# Meeting a Mixed Surface: Binder Design Against a DUF1795 Domain-Containing Protein

How does a small protein hold a surface that is greasy in one place and charged in the next? The target here is a DUF1795 domain-containing protein from unclassified Variovorax, and the binder is a 63-residue minibinder. Every structure and every verdict on binding below is computed; none comes from an experiment.

Target sequence: MRFVFVCLLALLGACHSAPRVEARNFELNLAENWIDTEVRGEGVWSFISKEPLASLVISEHLVSVREGQIYAVAAGVVRERKKLERQVRGGRTIHFLDDSVRMNEDETSAEISYLGRIEGSDEYIHYIAYVSRFRIHGFWVSVETSDPQAASAVLATVLKGLKSKPS

Starting binder sequence: MKNLEELKKYLKVKPLFDGVLQLFIQVGELLYPLDPDFKIEDLEEAVKEAKEEYEMYKKEENQ

Predicted structure:
């Protein structure tokens, strides 16, 4: 009995370890509520949370973006995503609630931000991504909730663990 | 356009950002994005441009 209980506590302790993402150009330390799904794509990390009931997808892609095209590429990502709202089949449809694209002051990167609701569910998303000369990276949060701001609140908390590396 | 089969090996369709499919030319680890209305007759020049961008990326990576 005591020996089995100690083994369970050790397993629970290991499950309580805070997850960490080590990307090429950033590091992200996540709170203990995030569970690594161990699903991997090239430059993609995926996590779930049971409290709140949420998912997090992180991506980093090496993409050629000419300096004069940074804003246009960022705006194109939003435009292409909005085109998917008109598909009757295929992926999940996002109803956009808000979106923006803005350049940083030295015009070396553009920030994409959008809020949406997934059709046919009580699921809200917030996506933030950054487009720069040779990189696009992003953070996608969805939350099953009746609160439209919950995804933004969860994403804001996630981004507190973000450490940028020089690009 | 000569050697179309070799040039086609550079073309990739990849899902970026929440499943949006996009057309690229891939050189090494670098993706060079193409417009949705890209035409196949421009492929040879696009591959040349993507290779030039890759060289610039490698230069910046090594600094």
């Amino acid at each position: 009995m005591r020996f089995v209980f100690v083994c369970l506590l050790a397993l629970l302790g290991a499950c309580h370890s805070a997850p960490r993402v080590e990307a090429r150009n950033f590091e992200l330390n996540l709170a203990e509520n995030w569970i690594d799904t161990e699903v991997r794509g090239e430059g993609v990390w995926s996590f779930i949370s049971k409290e709140p009931l949420a998912s997090l997808v992180i991506s980093e892609h090496l993409v050629s973006v000419r300096e004069g095209q940074i804003y246009a590429v960022a705006a194109g990502v939003v435009r292409e995503r909005k085109k998917l709202e008109r598909q009757v089949r295929g992926g999940r449809t996002i109803h956009f609630l808000d979106d923006s694209v803005r350049m940083n002051e030295d015009e070396t990167s553009a920030e994409i931000s959008y809020l949406g609701r997934i059709e046919g569910s009580d699921e809200y998303i917030h996506y933030i991504a950054y487009v720069s000369r040779f990189r696009i990276h992003g953070f996608w949060v969805s939350v099953e909730t009746s609160d439209p701001q919950a995804a933004s609140a969860v994403l804001a908390t996630v981004l507190k663990g973000l450490k940028s590396k020089p690009s | 356009m000569k050697n179309l089969e070799e040039l086609k090996k550079y073309l990739k369709v990849k899902p970026l950002f929440d499943g949006v499919l996009q057309l690229f030319i891939q050189v090494g680890e670098l993706l060079y994005p193409l417009d949705p209305d890209f035409k196949i007759e421009d492929l040879e020049e696009a591959v040349k441009e993507a290779k030039e961008e890759y060289e610039m990326y490698k230069k910046e990576e090594n600094q």

The target site offers apolar and aromatic side chains (Leu62, Val63, Val77, Tyr127, Phe134, Ile136, Trp140) among basic ones (Arg24, Arg66, Arg81, Arg133), with acidic Glu42 and Glu80 nearby. A binder must bury grease against the first group without stranding charge beside the others. In the starting model, a binder loop (Lys14 to Val20), a strand (Leu30 to Pro33) and the second helix (Glu53 to Glu61) share this work. Each trial changes the parent, meaning the best design so far, and is compared with it.

## 1. P15V

Assess whether P15V, in the binder's first contact loop, damages binding to the target.

Prediction: It doesn't; modelled binding improves, and the P15V design becomes the parent. Neither Pro15 nor Val15 has a steady contact with the target. The visible change is two residues along, where the binder's Phe17 gives up target Val77 and settles against Ser59. Proline restrains a backbone more than valine does, so a freer loop may play a part, but the contacts alone don't explain the gain.

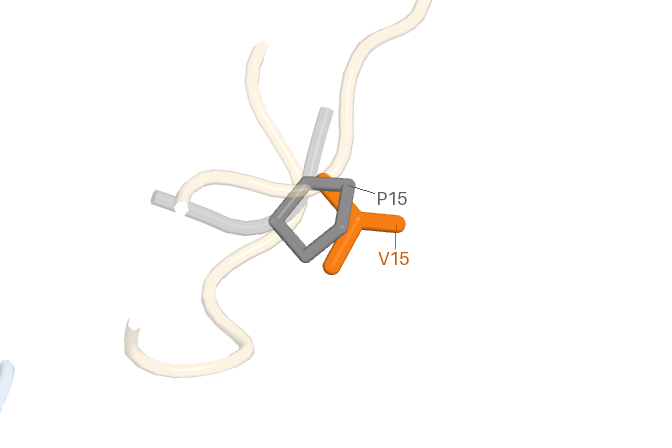
Close-up of P15V, with the old side chain in gray and the new one in orange; no target residue (blue elsewhere) is close enough to be drawn. Throughout, dashed lines are the polar contacts of just the one model drawn; the text goes by what most predictions agree on, which may be fewer bonds.

## 2. D18E + M56L

Can D18E + M56L, one replacement in the contact loop and one in the second helix, be regarded as beneficial for engagement of the target?

Prediction: Yes, the pair is computed to be beneficial, and both replacements enter the parent. Asp18 lies against the target's Arg81. Glu18 instead hydrogen-bonds to Ser59 and His61 and rests on Val77 and Ile136. Glutamate keeps the negative charge on a longer side chain, which probably helps it reach these partners. Residue 56 stays at the margin, near Arg133 and Phe134, with either side chain. The two replacements arrive together, so the gain can't be assigned to one of them here.

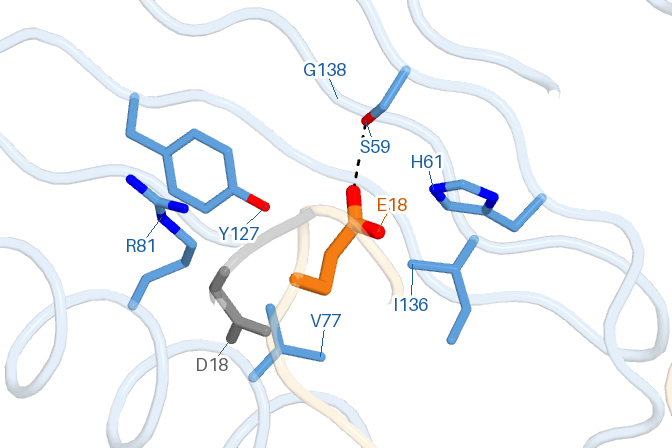
Close-up of D18E, the old binder laid onto the new pose, with target residues Ser59, His61, Val77, Arg81, Tyr127, Ile136 and Gly138.

## 3. F24L

Explain what F24L, in the binder's second strand, does to the binding of the binder.

Prediction: It impairs modelled binding, and the parent stays as it is. Phe24 only grazes the target's Val63, and Leu24 loses even that. The larger effect is that the whole pose shifts: Phe17 leaves Val57, Ser59 and Arg81 for Val77 and Ile136, while Leu31 gains contact with Leu62. Leucine is smaller than phenylalanine and not aromatic, so the lost bulk may be what lets the binder settle differently.

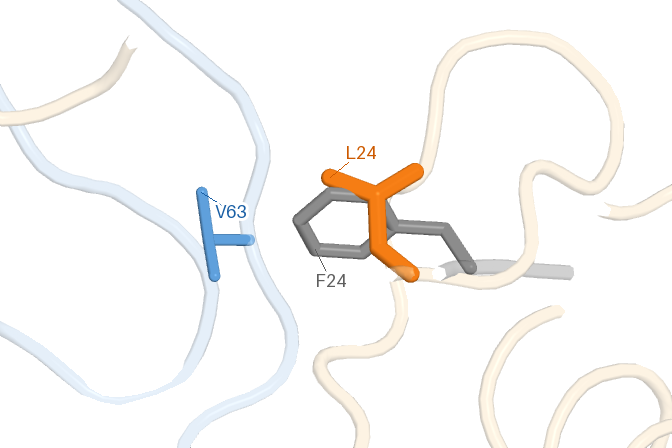
Close-up of F24L, with target residue Val63.

## 4. L16M

Would it be possible for you to tell me how binding shifts, if at all, with the L16M variant of this binder?

Prediction: It shifts downward in the model, and the parent is kept. Residue 16, in the contact loop, touches the target's His61 as leucine and as methionine, so its own contact is preserved. Its neighbor is not so steady: Phe17 loses Val57, Ser59 and a backbone hydrogen bond to Arg81, and picks up Val77 and Ile136. Glu18 also gains Trp140. Methionine is apolar too but longer and more flexible, which may disturb how the loop sits.

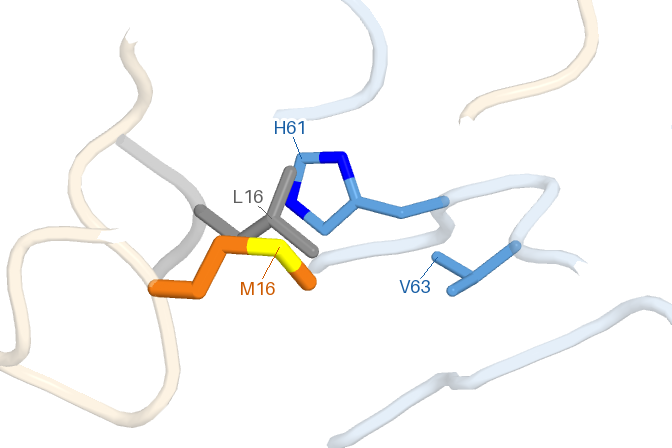
Close-up of L16M, with target residues His61 and Val63.

## 5. F17V

Assess whether F17V, in the middle of the contact loop, damages binding to the target.

Prediction: It does; computed binding suffers, and the parent is unchanged. Phe17 lies across Val57, Ser59, Arg81 and Trp140 of the target, and its backbone hydrogen-bonds to Arg81. Val17 keeps only Ser59. Next door, Glu18 loses its hydrogen bonds to Ser59 and His61 and its contact with Ile136, while Glu53 gains a contact with Ser64. Valine is apolar but much smaller than phenylalanine, so it likely covers too little of this surface.

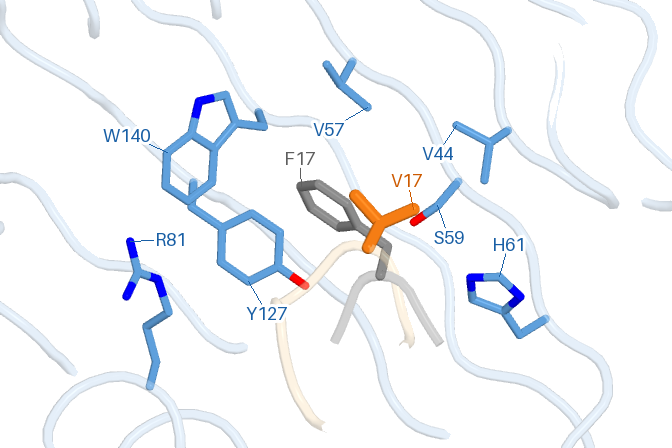
Close-up of F17V, with target residues Val44, Val57, Ser59, His61, Arg81, Tyr127 and Trp140.

## 6. E53I + Q63N

Can E53I + Q63N, one replacement in the second helix and one at the binder's C-terminal end, be regarded as beneficial for engagement of the target?

Prediction: No, the pair is detrimental by a wide margin in the computation, and neither replacement is carried forward. In the parent, Glu53 hydrogen-bonds to the target's Ser64 and forms a salt bridge with Arg133, while Gln63 only brushes Ser167. The variant gives no pose reliable enough to read new contacts from. Isoleucine has no charge to offer Arg133, which is a likely part of the loss, though the two replacements are never tested apart.

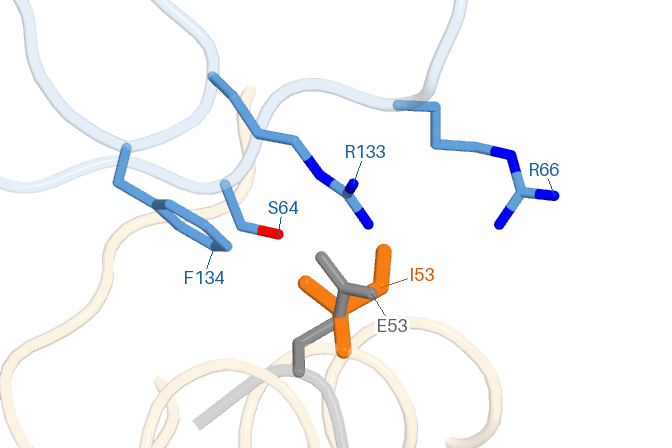
Close-up of E53I, with target residues Ser64, Arg66, Arg133 and Phe134.

## 7. K14Y + L56G

Explain what K14Y + L56G, a loop replacement joined to a helix replacement, does to the binding of the binder.

Prediction: It impairs modelled binding severely, and the parent stands. Lys14 forms a salt bridge with the target's Glu42, and Leu56 sits at the edge of Arg133 and Phe134. No trustworthy pose emerges for the variant, so what replaces these contacts is unknown. Tyrosine lacks lysine's positive charge and glycine has no side chain and tends to loosen a helix; either could contribute, and nothing here separates them.

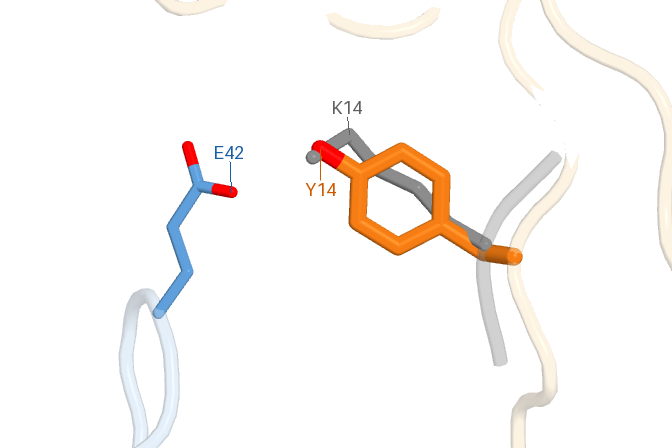
Close-up of K14Y, the variant laid onto the earlier design's pose, with target residue Glu42.

## 8. E60Y

Would it be possible for you to tell me how binding shifts, if at all, with the E60Y variant of this binder?

Prediction: It doesn't shift appreciably in the model, and the parent is retained. Residue 60, late in the second helix, lies against the target's Phe134 both as glutamate and as tyrosine. Elsewhere, Glu18 drops its hydrogen bond to His61. An aromatic ring beside Phe134 might seem an obvious improvement, but any benefit is perhaps offset by that loss.

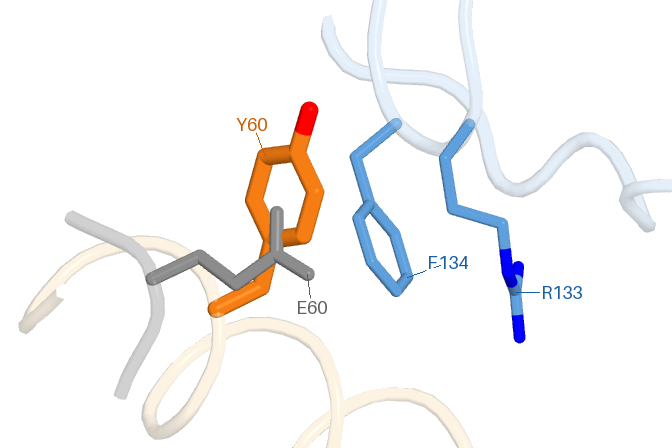
Close-up of E60Y, with target residues Arg133 and Phe134.

## 9. E60Q

Assess whether E60Q, at the same helix position, damages binding to the target.

Prediction: It doesn't; computed binding is stable, and the parent again stays in place. Gln60 keeps the contact with Phe134 that Glu60 makes, and no other contact changes. Glutamine is nearly the same size as glutamate but neutral, so the negative charge at this position appears to matter little.

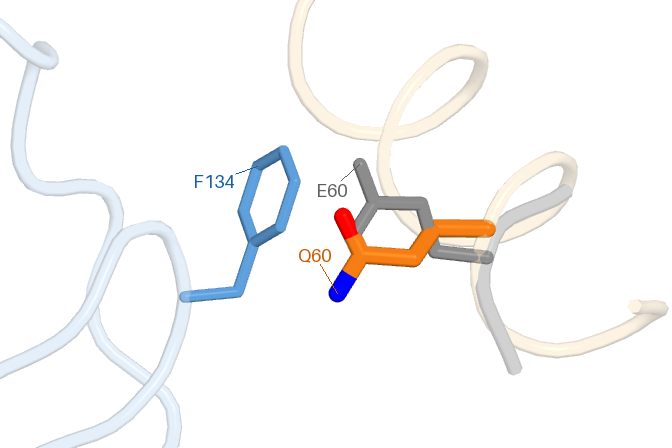
Close-up of E60Q, with target residue Phe134.

## 10. F17Y

Can F17Y, back in the contact loop, be regarded as beneficial for engagement of the target?

Prediction: No, it is computed to be detrimental, and the parent keeps Phe17. Tyr17 moves onto Val77 and Ile136, giving up Val57, Ser59, Arg81 and Trp140 along with the backbone hydrogen bond to Arg81. Glu18 again loses its hydrogen bonds to Ser59 and His61 and its contact with Ile136, though it gains Tyr127; Glu53 gains Ser64. Tyrosine keeps the ring but adds a polar hydroxyl, which probably fits poorly where phenylalanine sits.

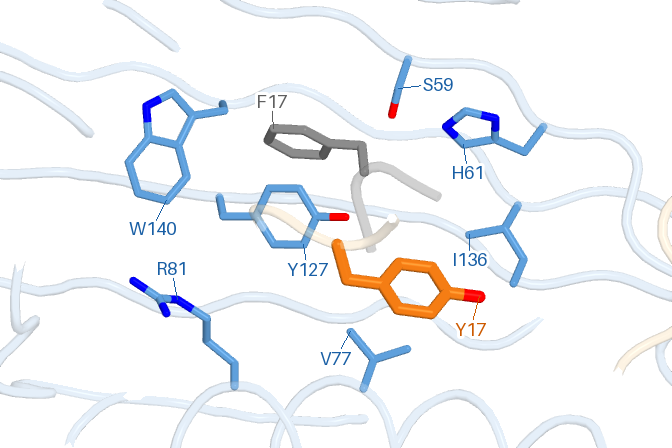
Close-up of F17Y, with target residues Ser59, His61, Val77, Arg81, Tyr127, Ile136 and Trp140.

## 11. F24Y + L30A

Explain what F24Y + L30A, replacements in the second and third strands, does to the binding of the binder.

Prediction: It impairs modelled binding severely, and neither replacement is kept. Leu30 is a broad apolar contact in the parent, reaching the target's Leu62, Val63, Ser64 and Phe134; Phe24 only skims Val63. The variant's pose is too uncertain to read. Alanine removes most of leucine's apolar surface, a plausible main cause, but the tyrosine at 24 can't be excluded.

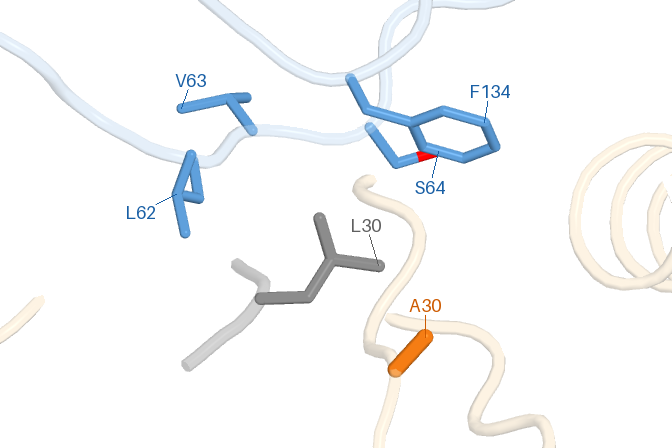
Close-up of L30A, the variant laid onto the earlier design's pose, with target residues Leu62, Val63, Ser64 and Phe134.

## 12. Y32Q

Would it be possible for you to tell me how binding shifts, if at all, with the Y32Q variant of this binder?

Prediction: It shifts downward in the computation, and Tyr32 remains in the parent. In the third strand, Tyr32 hydrogen-bonds to the target's Arg66, whereas Gln32 hydrogen-bonds to Ser64. Glu18 also loses its hydrogen bond to His61, and Pro33 its contact with Ser64. Glutamine can still hydrogen-bond but has no aromatic ring, so the swap of partners probably doesn't make up for what is lost.

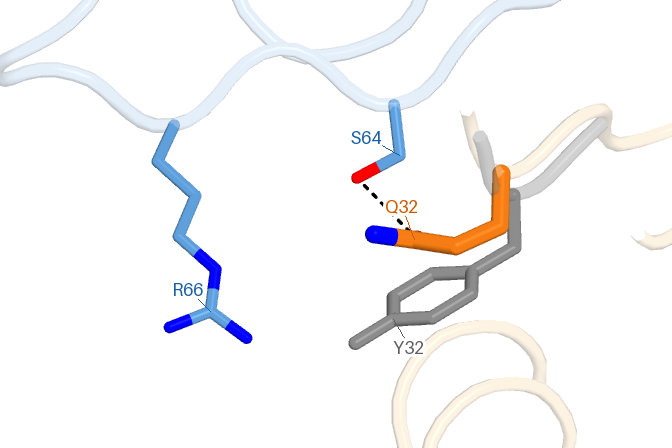
Close-up of Y32Q, with target residues Ser64 and Arg66.

## 13. E61L

Assess whether E61L, near the end of the second helix, damages binding to the target.

Prediction: It doesn't; modelled binding improves, and Leu61 joins the parent. This is a surprise on charge alone, because Glu61 forms a salt bridge with the target's Arg24 and Leu61 merely skirts Ser167. The one listed gain is elsewhere, where Val20 of the binder now meets Gly76. That is a small return for a lost salt bridge, and the contacts don't really explain the result.

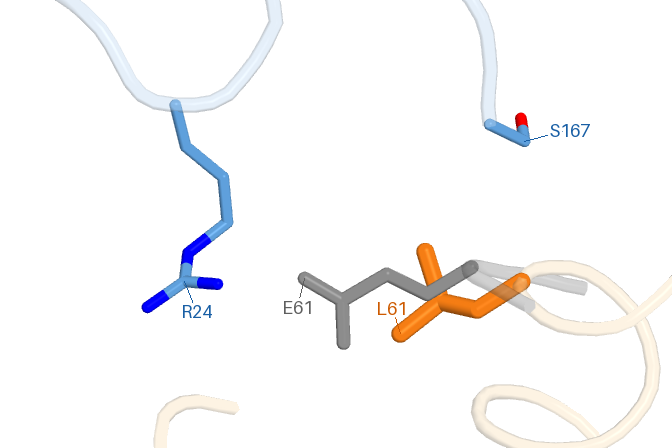
Close-up of E61L, with target residues Arg24 and Ser167.

## 14. E18D

Can E18D, which restores the starting residue at position 18 while leaving Leu56 in place, be regarded as beneficial for engagement of the target?

Prediction: No, it is computed to be detrimental, and the parent keeps Glu18. The hydrogen bonds to Ser59 and His61 disappear, as do the contacts with Val77 and Ile136; Asp18 is left with a backbone hydrogen bond to Arg81. The charge is the same, so the shorter side chain is the likely culprit. Tested alone, this replacement supports glutamate's value at position 18, which trial 2 could not isolate.

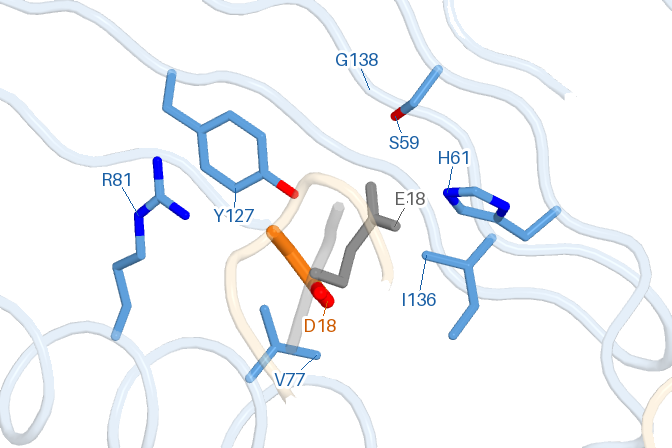
Close-up of E18D, with target residues Ser59, His61, Val77, Arg81, Tyr127, Ile136 and Gly138.

## 15. K14R + L31I

Explain what K14R + L31I, a loop replacement and a third-strand replacement, does to the binding of the binder.

Prediction: It impairs modelled binding severely, and the parent is unchanged. Locally, little seems wrong: Arg14 keeps the salt bridge with Glu42, and Ile31 keeps its backbone hydrogen bonds with Leu62 and Ser64 and its contact with Val63. The disturbance appears at Phe17, which leaves Val57 and Ser59, loses a backbone hydrogen bond to His61, and turns to Val63 and Ile136. Glu18 gains Tyr127. Why such conservative replacements cost so much, and which is responsible, remains unclear.

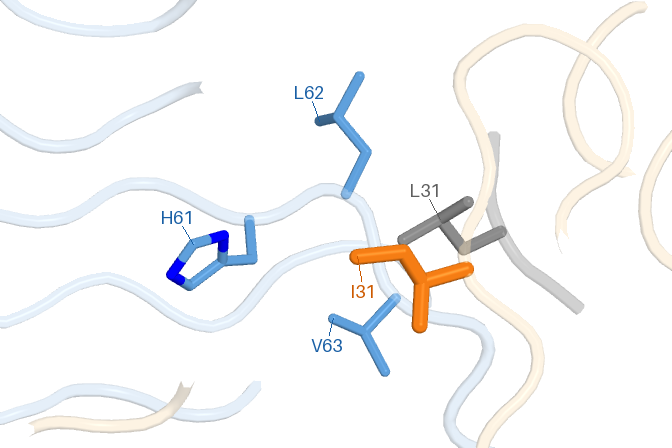
Close-up of L31I, with target residues His61, Leu62 and Val63.

## 16. L30W

Would it be possible for you to tell me how binding shifts, if at all, with the L30W variant of this binder?

Prediction: It shifts sharply downward in the model, and Leu30 stays. The parent's leucine touches Leu62, Val63, Ser64 and Phe134 of the target; with tryptophan, no dependable pose is found. Tryptophan is aromatic and far bulkier, so the likely problem is a lack of room.

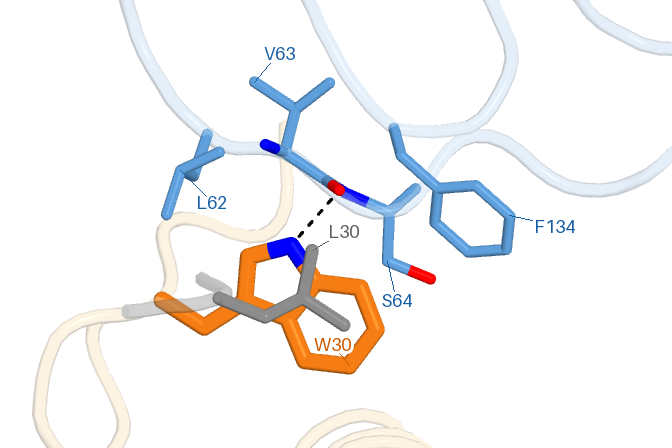
Close-up of L30W, with target residues Leu62, Val63, Ser64 and Phe134.

## The final design

The best design overall is the parent left after trial 16. It carries P15V, D18E, M56L and E61L, and is predicted to bind far better than the starting binder.

Final binder sequence: MKNLEELKKYLKVKVLFEGVLQLFIQVGELLYPLDPDFKIEDLEEAVKEAKEEYELYKKELNQ

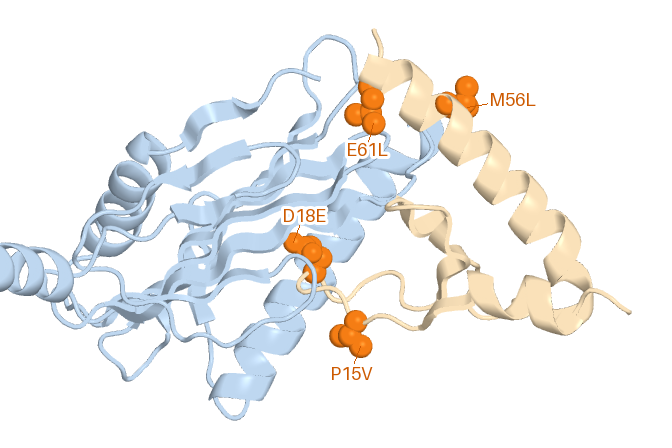
The whole final complex, with the target in pale blue, the binder in pale orange, and the side chains that differ from the start as orange spheres.

## What this target wants from a binder

The predictions favor a contact loop built around phenylalanine at position 17, facing Val57, Ser59, Arg81 and Trp140. Both a smaller apolar side chain and a hydroxylated ring do worse there. Beside it, position 18 favors an acid long enough to reach Ser59 and His61: glutamate rather than aspartate. Leucine suits position 16 better than methionine.

In the third strand, position 30 favors a mid-sized apolar side chain against Leu62, Val63 and Phe134. Tryptophan fares badly, and alanine fares badly too, though only alongside another replacement. Tyrosine at 32, facing Arg66, is preferred to glutamine. Phenylalanine at 24 is worth keeping over leucine despite its slight contact.

Charge deserves a case-by-case reading. Lys14 facing Glu42 and Glu53 facing Arg133 look valuable, but both were changed only in company, so that remains tentative. Glu61 could be given up with a predicted gain, even though it paired with Arg24; in the final model Glu29 forms a salt bridge with that arginine. Position 60 tolerates glutamate, glutamine or tyrosine against Phe134.

What to avoid, on these predictions, is anything that unsettles the loop at Phe17 and Glu18. Several weaker variants keep their local contact yet lose contacts there, so a replacement is best judged by the whole interface and not only by its own position.